# Shaping a minibinder for a Clostridium FHA domain

The target is an FHA domain-containing protein from Clostridium sp., possibly represented here by a single domain.

Target sequence: MVRLEPVEAGGTVIQISYIPFTLGKHPGLSDACIDRPTVSRLHARIDQKEGIYILTDLNSTNGTSVNGYPLQANETVSLGNGDSIYLADVGYKFWEHR

Starting minibinder, 66 residues: MKRKIRRALEALYARPAADSPDRPKVETALGALEKDELTFEELKNAIEALALRIPGSRELIAEVRQ

Computed backbone of the complex, before any changes:
């Protein structure tokens, strides 16, 4: 089951039930609405290329990082099981198995 | 750029079934375009996500990214 588990206690697990999957604060255009002031309206997108999950920063205001690596605007990186993803200061663990 | 974005969204509007969750998203994006509520970059990102979901629509990505 593909999901984002929040780093913060009390946070909400986001199920990645289809792709592409947009993460952001926009209530109608994001597939998961992350209502935090630091998160951009369309912040990042999870997609799949050749069976591998990928994450793209959508030119977010406060940035996206994976395992501490800050993505450039519109940069795409591969995601692996257990990777840490931050949308600005909002953290998740990415899981595709277990 | 506004006309390219509108054309792409209008092309996407008619393709999903009436009860598809993609149709309200296209409607939302069109409204945001007309009201200048989102940047063109945000609208292009919305178009890309929709075009990747809606069969036969991938050419629209190239049209808005030129």
């Amino acid at each position: 089951m593909v999901r984002l588990e929040p780093v913060e206690a009390g946070g909400t697990v986001i199920q990645i039930s289809y792709i592409p999957f947009t993460l952001g604060k926009h209530p109608g255009l994001s597939d998961a609405c992350i209502d935090r002031p630091t998160v951009s309206r369309l912040h990042a997108r999870i997609d799949q290329k050749e069976g591998i999950y990928i994450l793209t920063d959508l030119n977010s205001t406060n940035g996206t990082s994976v395992n501490g690596y800050p993505l450039q605007a519109n940069e795409t990186v591969s995601l692996g099981n257990g990777d840490s993803i931050y949308l600005a200061d909002v953290g998740y663990k990415f899981w595709e198995h277990r | 750029m506004k006309r390219k974005i509108r054309r792409a969204l209008e092309a996407l509007y008619a393709r999903p079934a009436a009860d598809s969750p993609d149709r309200p998203k296209v409607e939302t994006a069109l409204g945001a375009l007309e009201k200048d509520e989102l940047t063109f970059e945000e609208l292009k990102n919305a178009i890309e996500a929709l075009a990747l979901r809606i069969p036969g629509s991938r050419e629209l990505i190239a049209e808005v990214r030129q």

The target's site combines strands, carrying Thr22, Arg45, Asp47 and Asn74, with loops carrying Pro20, His26, Leu29, Asp31, Arg41, Leu58 and Asn59. The binder meets it with its second and third helices and the loop between them. None of these designs has been made or tested; all structures and binding effects are predictions.

Each trial modifies the current lead, the best design so far, and is compared with it.

## The third helix and its surroundings

Trial 1 flags Ala49→Val as a probable loss of predicted affinity. In the third helix, alanine only grazes the target's Pro20, Thr22 and Arg45. Valine packs against Pro20, and the binder gains contacts with the target's Leu42 and Arg45, so the contacts do not explain the loss.

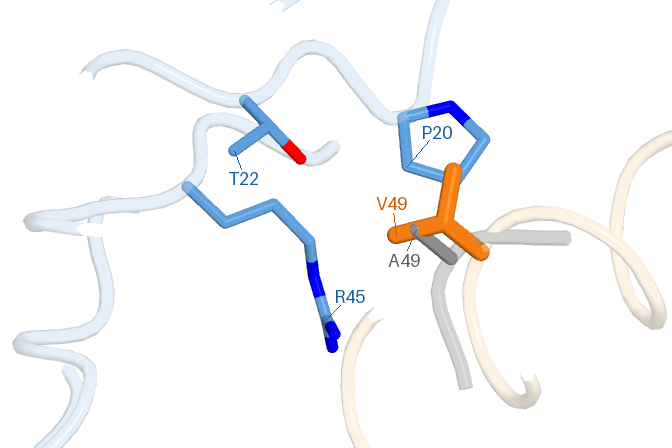
Ala49→Val beside the target's Pro20, Thr22 and Arg45, with the old side chain gray, the new one orange and target residues blue. Dashes in these pictures mark polar contacts in a single prediction; only those that persist from model to model count as bonds in the text.

Glu42→Lys, applied in trial 2, yields a much looser modelled binder. This third-helix glutamate forms a salt bridge with the target's Arg41. Lysine instead hydrogen-bonds to the backbone of the target's Leu42, Leu58 and Asn59, apparently a poor exchange for pairing opposite charges.

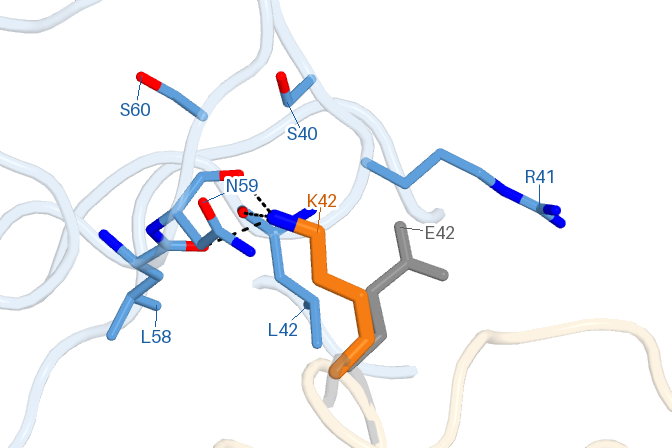
Glu42→Lys among the target's Arg41, Leu42, Leu58 and Asn59.

In trial 3, Ala49→Gly leaves predicted binding neither tighter nor looser. Glycine still brushes the target's Pro20 and Arg45, suggesting that alanine's methyl group contributes little. The lead keeps alanine.

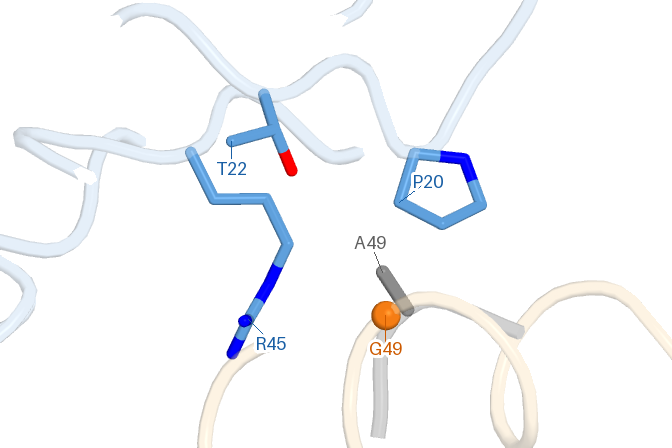
Ala49→Gly near the target's Pro20, Thr22 and Arg45.

With Lys25→Ile and Glu42→Asp together in trial 4, computed affinity is compromised. Aspartate preserves the bridge to the target's Arg41. On the second helix, isoleucine gives up lysine's bridge to the target's Asp31, although the binder's Arg53 takes over that partner. Either substitution could be responsible.

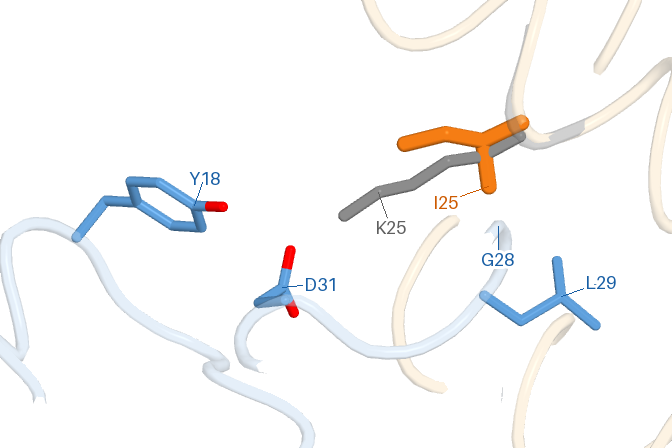
Lys25→Ile near the target's Gly28, Leu29 and Asp31.

Trial 5 pairs Ala46→Ile with Ala49→Lys and is flagged as far looser in the prediction. Ile46, in the third helix, presses against the target's Leu29 and Leu42, which alanine hardly reaches. Lys49 lies against the target's Pro20 and bridges to Asp31. These attractive-looking contacts do not account for the drop.

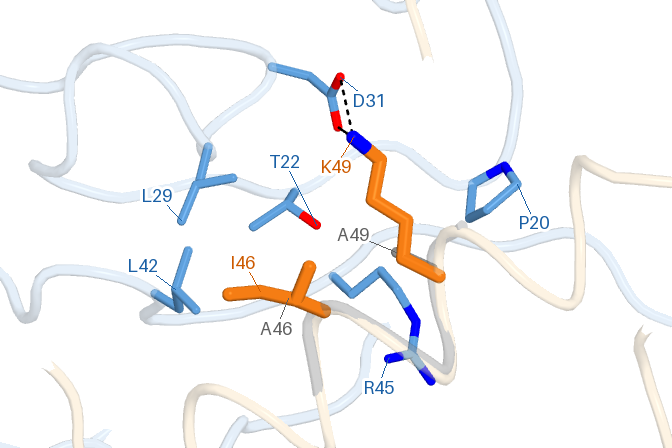
Ala49→Lys and Ala46→Ile among the target's Pro20, Leu29, Asp31 and Leu42.

Ala46→Ile alone, in trial 6, yields a binder predicted to match the current lead, which stays unchanged. The packing against both target leucines returns without evident benefit. This points to Lys49, alone or in combination, as the previous trial's problem.

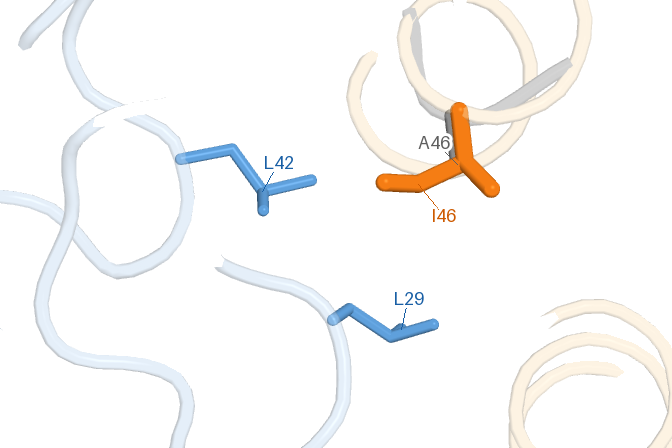
Ala46→Ile beside the target's Leu29 and Leu42.

Ala49→Gln in trial 7 is expected to make binding much looser. Glutamine hydrogen-bonds to the target's Thr22 and the backbone of Leu29, where alanine makes no such bonds. As with lysine, a long polar side chain may cost more to accommodate here than its contacts repay.

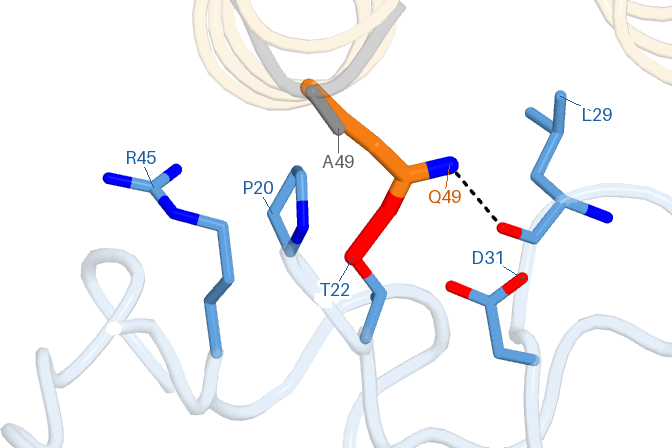
Ala49→Gln among the target's Pro20, Thr22, Leu29 and Asp31.

## Along the target's loops

For Ala29→Gln in trial 8, predicted affinity is reduced. This second-helix alanine lightly touches the target's Leu29. Glutamine packs against that leucine and hydrogen-bonds to the target's Gly28 backbone, but the binder's Thr28 shifts from Leu29 to Gly28. The added bulk may disturb how the helix sits.

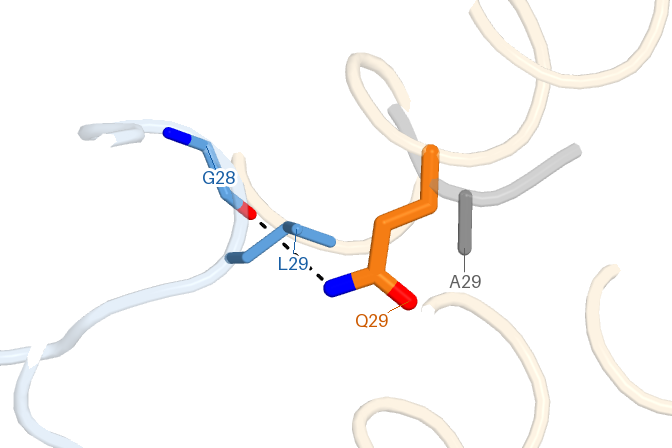
Ala29→Gln beside the target's Gly28 and Leu29.

Trial 9 marks Arg53→Glu as probably looser in the model. Both side chains rest on the target's Pro20 from the third helix, but glutamate brings a negative charge close to the target's Asp31. Repulsion is a plausible cause.

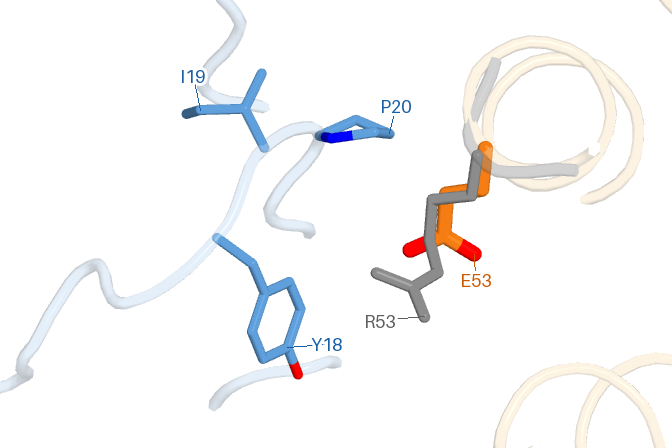
Arg53→Glu near the target's Tyr18, Ile19 and Pro20.

Leu38→Glu and Arg53→Thr, applied together in trial 10, yield a far poorer predicted binder. In the current lead, Leu38 reaches from the connecting loop to the target's His26 and Arg41, while Arg53 covers Pro20. The variant cannot be placed reliably, so its contacts are unknown and neither substitution can be singled out.

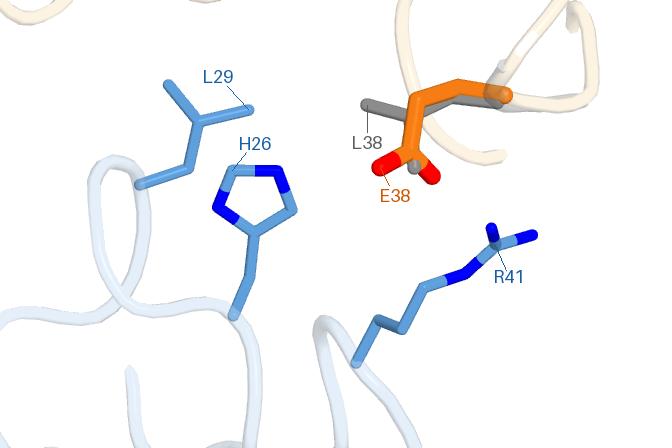
Leu38→Glu near the target's His26, Leu29 and Arg41, with the variant laid onto the earlier design's pose.

Glu41→Leu in trial 11 likely makes no difference to computed binding. This third-helix glutamate skims the target's Asn59 and Asn74. Leucine settles against Asn59, but a hydrocarbon seems to gain little beside that polar residue. Glutamate stays.

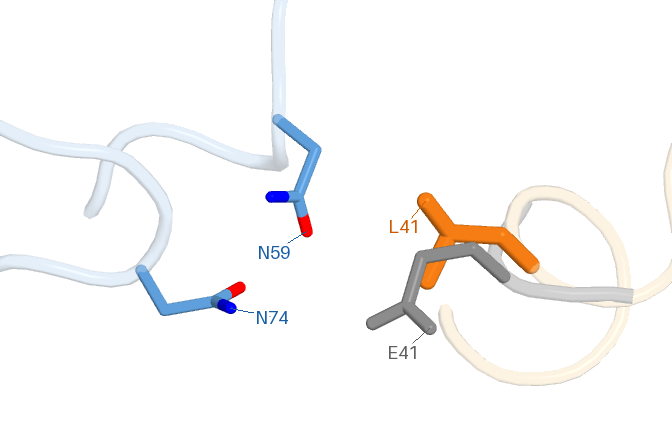
Glu41→Leu beside the target's Asn59 and Asn74.

## From the Leu58 patch across the site

With Asn45→Tyr in trial 12, predicted affinity improves. From the third helix, asparagine packs only on the target's Leu58. Tyrosine covers Leu58 and Asn59 and hydrogen-bonds to Asn74, while the binder's Glu41 gains a hydrogen bond to Asn59. A broad ring with a polar tip seems well matched to this mixed surface, and the variant becomes the current lead.

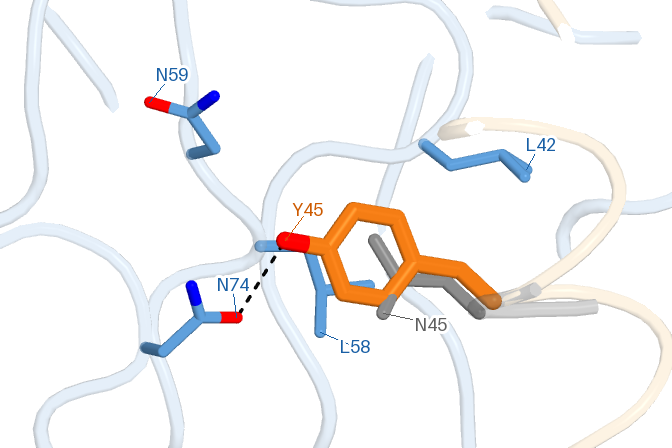
Asn45→Tyr among the target's Leu42, Leu58, Asn59 and Asn74.

Trial 13 flags Leu38→Phe as much looser in the prediction. Phenylalanine keeps leucine's contacts with the target's His26 and Arg41 and adds Leu29 and Leu42. More contact need not mean a better fit: the rigid ring may be too bulky for this spot.

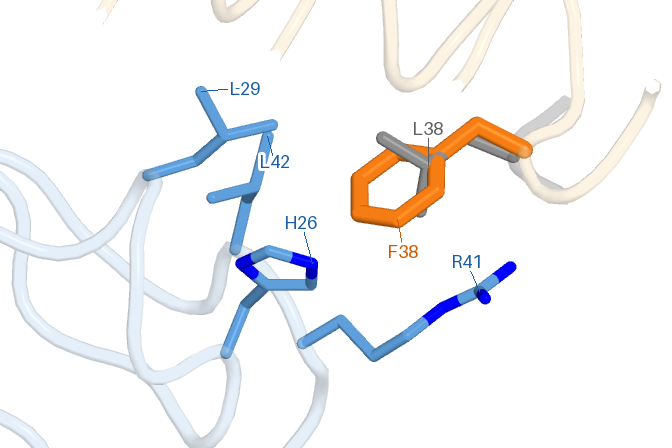
Leu38→Phe among the target's His26, Leu29, Arg41 and Leu42.

Tyr45→Glu, applied in trial 14, yields a far weaker modelled binder. Glutamate still touches the target's Leu58 and bridges to its Arg45, but loses Asn59 and Asn74. The binder's Glu41 also releases Asn59. The new charge pair apparently cannot replace the network around tyrosine.

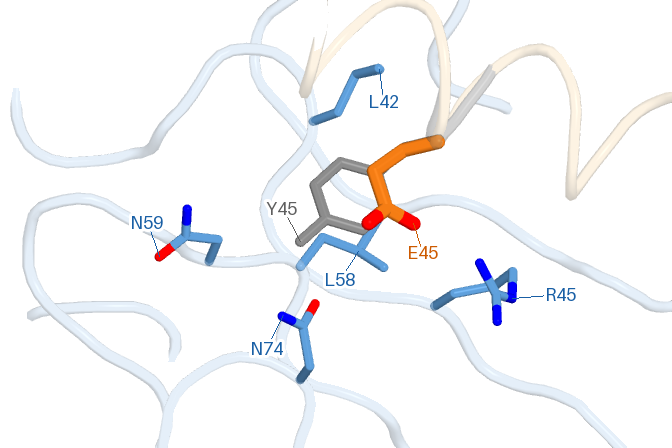
Tyr45→Glu among the target's Arg45, Leu58, Asn59 and Asn74.

In trial 15, Glu48→Tyr with Ala49→Ile is expected to loosen binding greatly. At position 48 in the third helix, a salt bridge to the target's Arg45 becomes packing alone. Ile49 presses on the target's Pro20, Thr22 and Arg45. The lost bridge, crowding or both could be responsible.

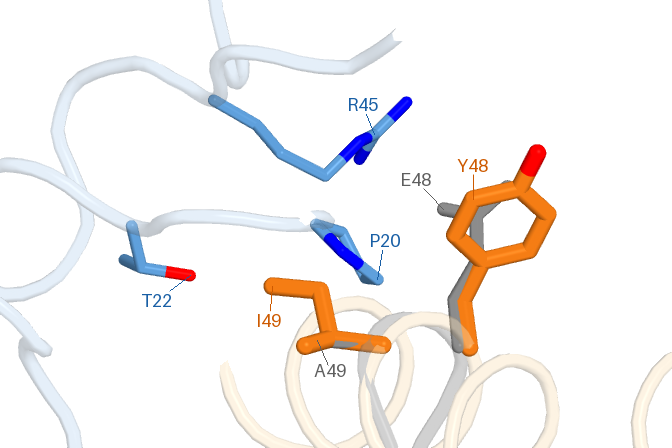
Ala49→Ile and Glu48→Tyr beside the target's Pro20, Thr22 and Arg45.

For Ala29→Leu in trial 16, computed affinity is severely compromised. The new side chain packs more fully than alanine against the target's Leu29, but the binder's Leu38 loses the target's His26. With both glutamine and leucine faring poorly here, size looks like the common problem.

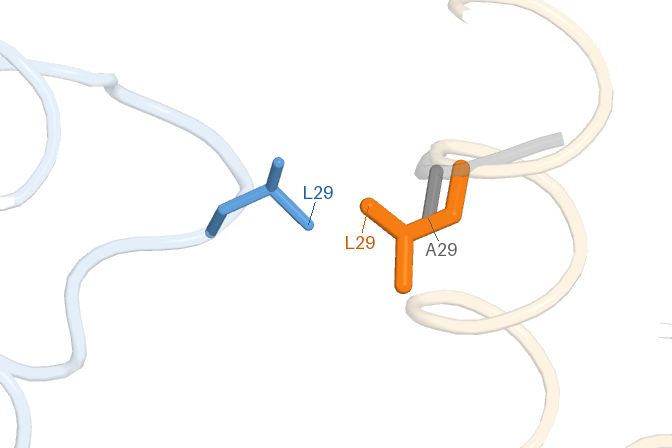
Ala29→Leu beside the target's Leu29.

## Around the target's Pro20 and beyond the interface

Trial 17 combines Ala49→Val with Leu52→Lys and is flagged as tighter in the prediction. Valine firms up alanine's faint contacts with the target's Pro20 and Arg45. Further along the helix, lysine keeps leucine's packing on Pro20 and adds a salt bridge to the target's Asp47. The binder's Arg53 gains the target's Tyr18 and Ile19, while its Tyr45 leaves Asn59.

Valine alone fared worse on the starting design, so the new bridge is a tempting explanation. However, Lys52 is never tried alone, and the binder now also carries Tyr45. Both substitutions enter the current lead.

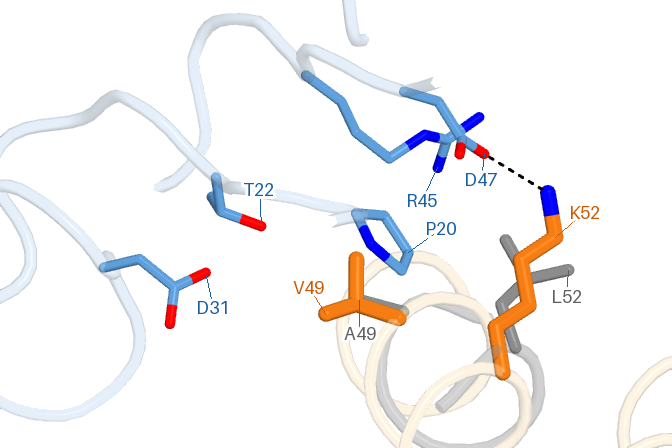
Ala49→Val and Leu52→Lys among the target's Pro20, Arg45 and Asp47.

Pro16→Ser, applied in trial 18, yields a tighter predicted binder and is kept. Neither side chain makes lasting contact with the target from this binder loop, so contacts offer no explanation. Relaxing proline's backbone constraint might help the binder settle, but that is conjecture.

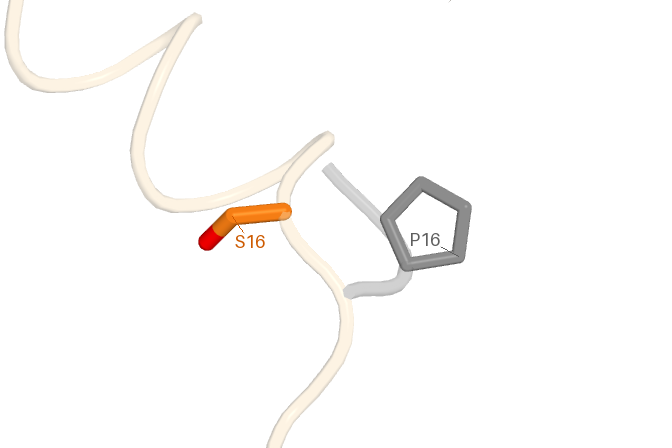
Pro16→Ser, with the old binder laid onto the new pose and no target residue close enough to be drawn.

## The resulting interface

The best design carries Pro16→Ser, Asn45→Tyr, Ala49→Val and Leu52→Lys. It is predicted to bind far better than the starting design, with a confidently modelled interface.

Final sequence: MKRKIRRALEALYARSAADSPDRPKVETALGALEKDELTFEELKYAIEVLAKRIPGSRELIAEVRQ

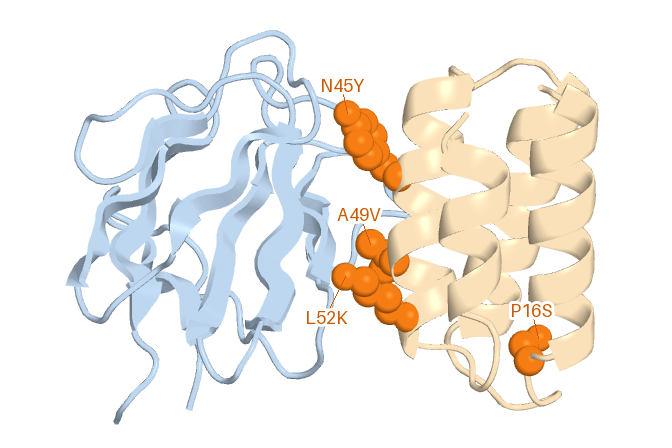
The final complex, with the target pale blue, the binder pale orange and side chains that differ from the start as orange spheres.

The predictions favor a binder that complements the target's charges. Acidic residues at binder positions 42 and 48 meet the target's Arg41 and Arg45. The binder's Lys25 and Arg53 pair with the target's Asp31, and its Lys52 with Asp47, while the long stems of Lys52 and Arg53 also cover the target's Pro20.

They also favor tyrosine at binder position 45, lying on the target's Leu58 and hydrogen-bonding to Asn74. Leucine suits position 38, against the target's His26 and Arg41, and a small residue suits position 29. Position 49 prefers compact side chains, with valine succeeding only alongside Tyr45 and Lys52. Serine is preferred to proline at position 16, while added hydrophobic bulk at 41 or 46 brings no clear gain.

Avoid reversing the charge at binder positions 42 or 53, enlarging 29 or 38, or placing long polar side chains at 49. Against this target, added contacts often accompany weaker predicted binding, so fit appears to matter more than the amount of contact.